Designing a nanobody against a Methanoregula response regulator receiver protein

The target, a response regulator receiver protein from Methanoregula: MDKIAVIDDDPSIVEVFSQTLTFFGYDTCTFTDPAVALASLPCEDPAPSLILLDLMMSPITGLQFLEEQKKSTSINGIPVIIVSAWDLPPEDRQRFGGVIADVIRKPVHPRDLAGCIQTALDREKTGSADQQ

The starting nanobody, numbered sequentially along the chain: QVQLVESGGGSVQAGGSLRLSCAASGSIDSINAMAWFRQAPGKGREGVAVIFDDGFAGDAVKGRFTISQDNAKNTLYLQMNSLKPEDTAMYYCAALVDEDGYGRIARADSYDYWGQGTQVTVSS

All structures and binding effects here were inferred by computation, not observed in experiments.

The first candidate changed G to Y at position 58 in the binder's CDR2 and Y to N at position 102 in CDR3. What this pair did, basically, was reduce predicted binding. Neither the starting design nor the candidate had a reliable pose on the target, so there were no contacts to explain the drop.

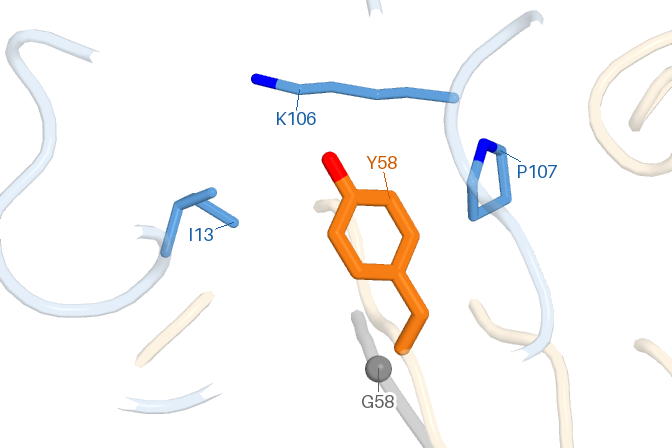
G to Y at position 58 near target I13, K106 and P107, with the old binder laid onto the new pose, the old side chain gray, the new one orange and target residues blue. Throughout, dashed lines are the polar contacts of just the one model drawn; only those that persist from model to model count as bonds in the text.

The sequence containing V to F at position 50, in CDR2, was predicted to bind more loosely than the start. Its placement was just as uncertain, leaving the effect of the larger side chain unexplained.

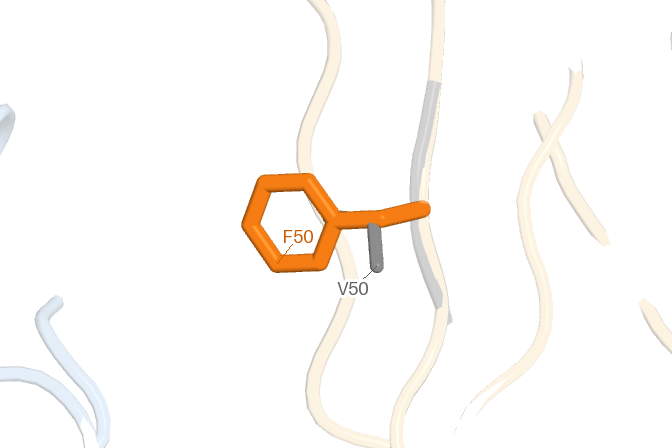
V to F at position 50, with the old binder laid onto the new pose and no target residue close enough to draw.

After a change of R to N at position 104 in CDR3, predicted binding improved greatly. The binder now had a well-defined pose, in which N104 hydrogen-bonded to Q19 on a target helix. Asparagine's short, neutral amide can both donate and accept hydrogen bonds, so it plausibly suited that glutamine better than a long, charged arginine. This became the best design so far.

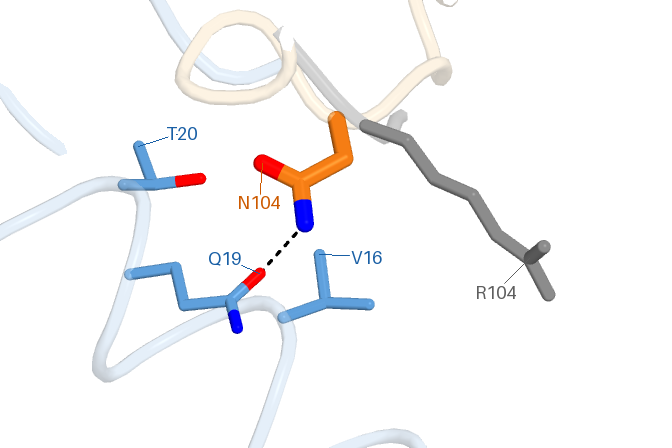
R to N at position 104, with target V16, Q19 and T20.

The binder bearing I to P at position 105 and R to S at position 107, both in CDR3, was modelled to engage the target far less tightly than the best design so far. I105 had rested against target T20, F23, F24 and P110, while R107 only grazed Q19. The candidate lost its defined pose. Proline offers less hydrophobic reach and constrains the backbone, making it the likelier cause, though the two changes were not separated.

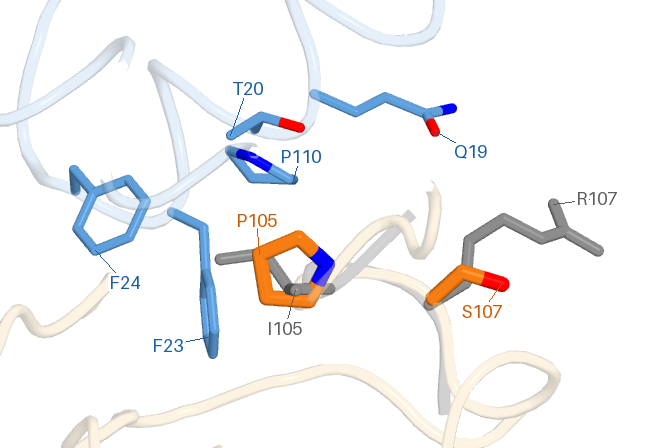
I to P at position 105 and R to S at position 107, with target Q19, T20, F23, F24 and P110.

Changing G to K at position 58 was expected to weaken the complex greatly. The glycine had made only slight contact with target F24, yet with lysine there the binder could no longer be placed reliably. That small contact did not explain so large a loss.

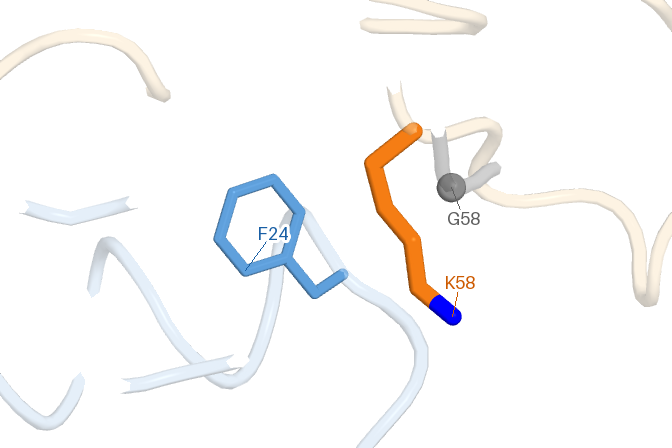
G to K at position 58, with target F24.

Next came N to Y at position 104 with I to E at position 105, which together cut predicted binding sharply. No dependable pose remained. The pair replaced the amide bonded to target Q19 with a bulky ring and put a negative charge where isoleucine had met F23, F24 and P110. Burying a carboxylate among nonpolar groups is costly, but either change could have done the damage.

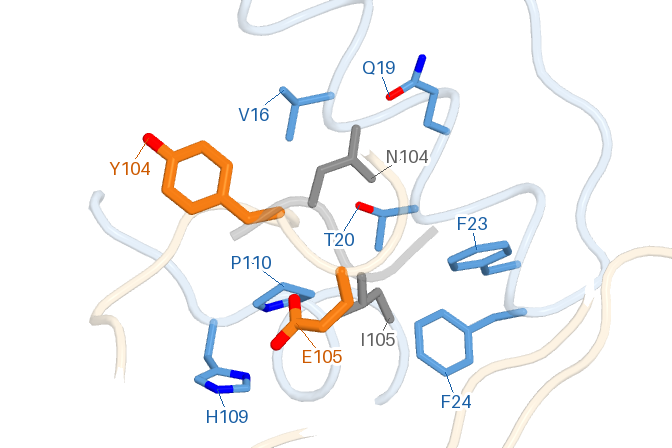
N to Y at position 104 and I to E at position 105, with target residues including Q19, F23, F24 and P110.

A sequence with F to M at position 52 and F to W at position 56 was predicted to bind much more loosely. These CDR2 rings had covered a broad area of the target: F52 lay against F24, H109, P110 and R111, and F56 against F24, R111, A114 and G115. Both replacements were hydrophobic, yet the pose became uncertain, suggesting that shape mattered at one or both sites.

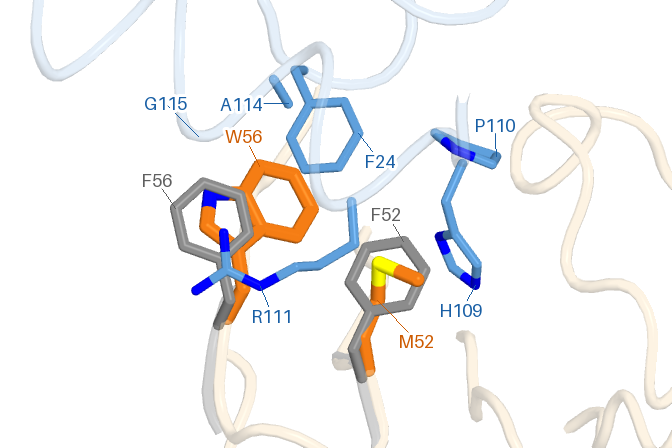
F to M at position 52 and F to W at position 56, laid onto the earlier design's pose, with target F24, H109, P110, R111, A114 and G115.

With only F to I at position 56, computed binding deteriorated. Isoleucine still touched target F24 and R111 but no longer reached A114 and G115. A new salt bridge from binder D53 to target R111 did not make up the difference. Alanine and glycine leave a helix surface shallow and open, which a flat ring probably covered better than a short, branched chain.

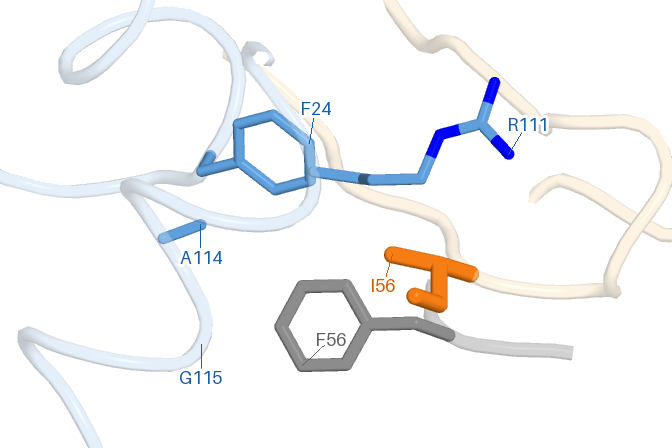
F to I at position 56, with target F24, R111, A114 and G115.

The binder carrying N to K at position 104 was predicted to hold the target less tightly than the best design so far. Lysine lay against target V16 but gave up the hydrogen bond to Q19. Together with the earlier arginine, this suggested that the site preferred a compact amide to a long, positive side chain.

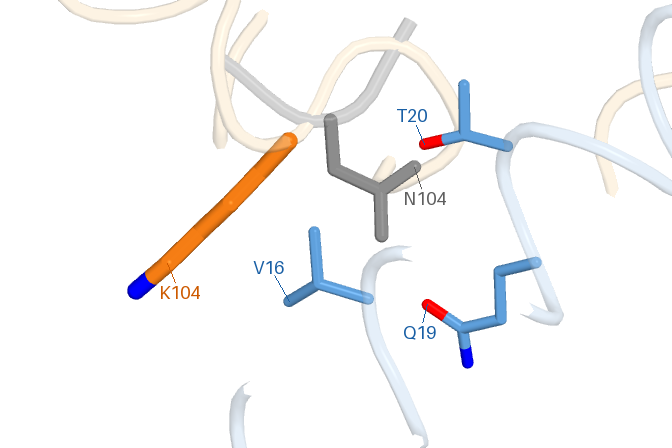
N to K at position 104, with target V16, Q19 and T20.

Changing A to L at position 106 and Y to R at position 111, both in CDR3, was expected to leave the complex much weaker. A106 had nestled against target Q19 and F23, and Y111 had just brushed F23. The candidate had no trustworthy pose. Leucine may have been too large for the space, although the added charge could also have contributed.

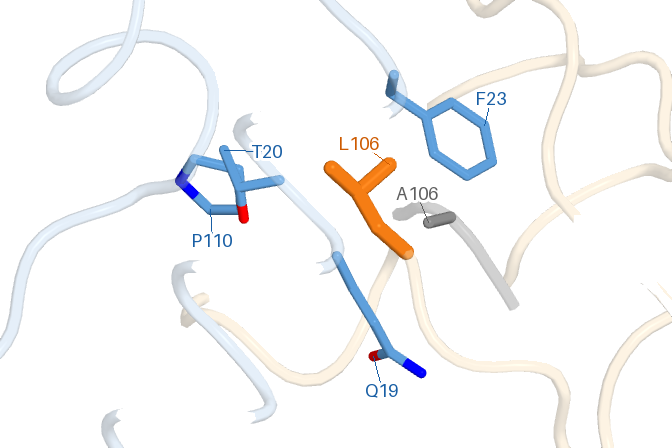
A to L at position 106, with target Q19, T20, F23 and P110.

What F to L at position 52 and F to H at position 56 did was lower predicted binding steeply. The smaller leucine and more polar histidine replaced the two rings that had shared target F24 and R111, and the pose again became unreliable. This supported keeping the phenylalanine pair, without showing which mattered more.

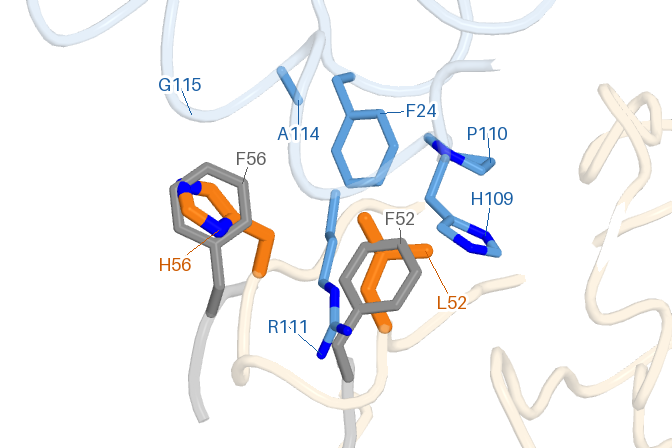
F to L at position 52 and F to H at position 56, with target F24, H109, P110, R111, A114 and G115.

The sequence containing A to T at position 106 was modelled to bind far more loosely. Adding just a methyl and a hydroxyl was enough to lose the defined pose. Alanine's fit against target Q19 and F23 seemed to leave little spare room, which was also consistent with the leucine candidate.

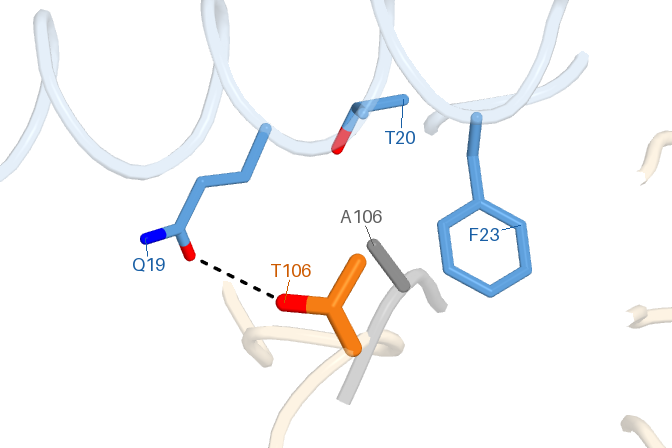
A to T at position 106, with target Q19, T20 and F23.

After F to T at position 56 and G to V at position 101 in CDR3, predicted binding declined. Threonine kept only a glancing contact with target F24, and binder V50 lost its packing on that residue. V101 pressed against target H109, where glycine had only skimmed H109 and P110. Binder D53 also gained a salt bridge to target R111, and N104 packed against Q19. The lost ring probably outweighed these gains, although valine's own effect was not isolated.

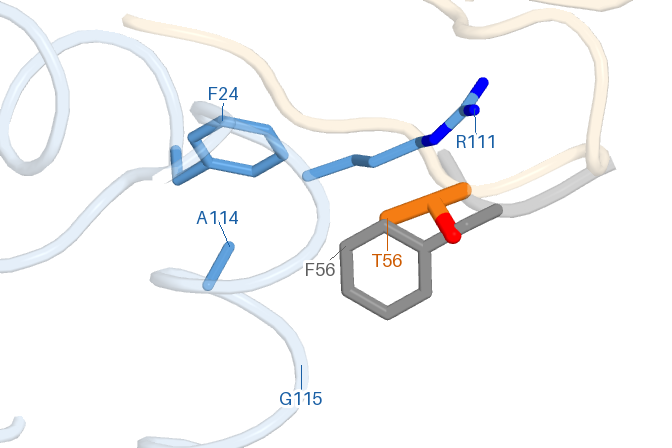
F to T at position 56, with target F24, R111, A114 and G115.

The binder bearing D to G at position 59, in CDR2, was predicted to engage the target more tightly than the best design so far. Both residues made only light contact with target F23, F24 and G25. Elsewhere, binder K62 shifted from target M1 to G25, and I105 lost contact with T20. These shifts did not clearly explain the gain, but removing a charge beside two aromatic rings, or freeing the backbone, may have helped. The change was carried forward.

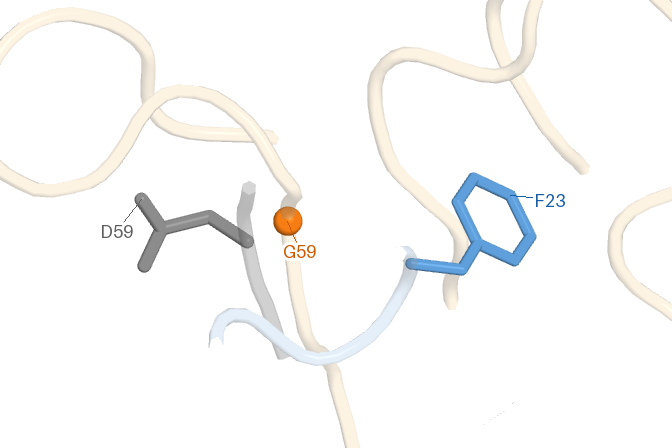
D to G at position 59, with target F23.

On that design, G to K at position 58 with Y to W at position 111 was expected to strengthen the complex. Where glycine had grazed target F23 and F24, lysine packed against F24 and Y26 and hydrogen-bonded to Y26 and Q118. Its hydrocarbon stem suited the rings, and its amino tip suited the polar groups. W111 touched target F23 as lightly as tyrosine had, and binder K62 lost contact with G25.

The same lysine had fared badly earlier, so context mattered. Replacing the neighboring D59 may have freed it to reach the target, but a role for W111 could not be excluded. Both changes were kept.

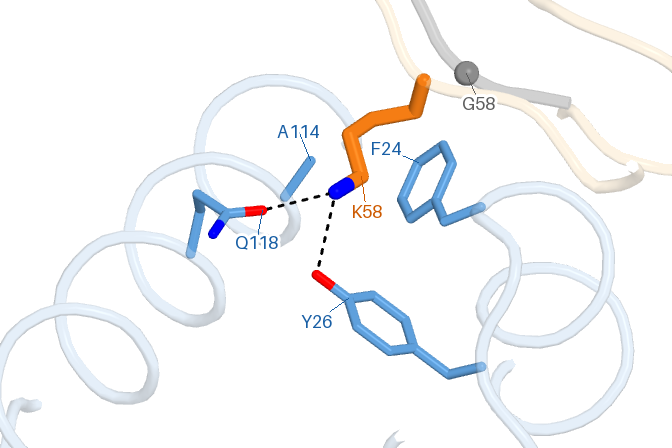
G to K at position 58, with target F24, Y26, A114 and Q118.

Changing D to A at position 100 in CDR3 basically left predicted binding as it was. Neither residue touched the target consistently, which probably explained why the charge mattered so little. The best design so far retained D100.

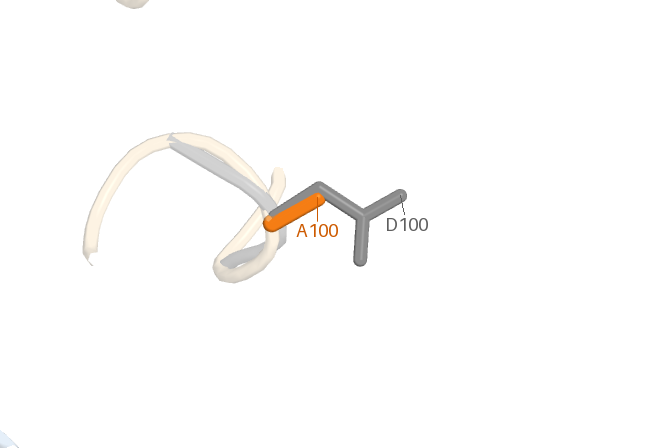
D to A at position 100, with no target residue close enough to draw.

The sequence containing Y to N at position 102 was computed to bind more loosely. Tyrosine had packed against target H109 and P110, whereas asparagine touched P107 instead, and binder F56 lost contact with target G115. Histidine and proline both pack well against aromatic rings, and the small amide likely could not supply that surface.

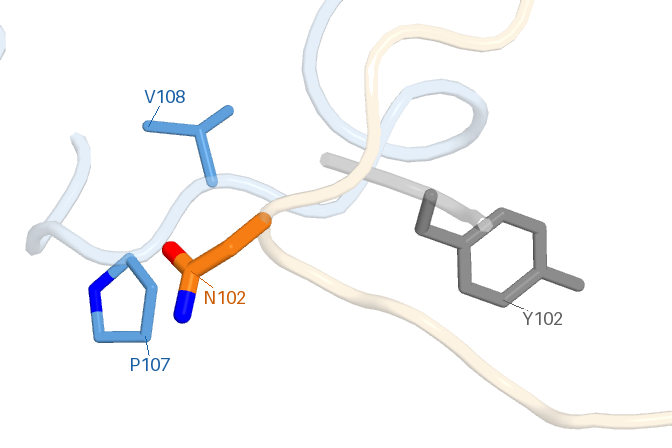
Y to N at position 102, with target P107 and V108 and the old binder laid onto the new pose.

The best design overall carried four changes: G to K at position 58, D to G at position 59, R to N at position 104 and Y to W at position 111. It had a confidently modelled interface and far better predicted binding than the start.

Its sequence: QVQLVESGGGSVQAGGSLRLSCAASGSIDSINAMAWFRQAPGKGREGVAVIFDDGFAKGAVKGRFTISQDNAKNTLYLQMNSLKPEDTAMYYCAALVDEDGYGNIARADSWDYWGQGTQVTVSS

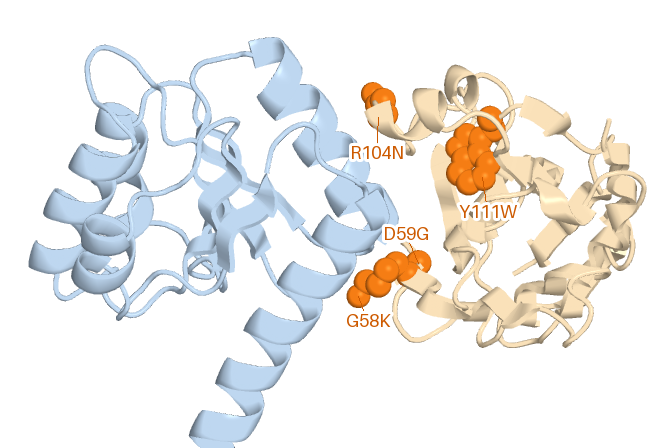
The final complex, with the target pale blue, the binder pale orange and the side chains that differ from the start as orange spheres.

For this target, the predictions favored hydrophobic cover over F23, F24 and P110, supplied by binder V50, F52 and I105. They also favored phenylalanine at binder position 56 against target R111, A114 and G115, tyrosine at 102 against H109 and P110, and a small alanine at 106 against Q19 and F23.

Around that core, the favored polar partners were binder N104 for target Q19 and, in the company of G59 and W111, binder K58 for target Y26 and Q118. The final model also included a salt bridge from binder D54 to target R111 and a backbone hydrogen bond from framework A60 to target F23, though neither binder position was varied.

The predictions argued against long, positive side chains at binder position 104, extra bulk at 106, and smaller replacements for the rings at 56 and 102. Replacing F52 or putting proline or glutamate at 105 also looked risky, though these were only tried alongside other changes.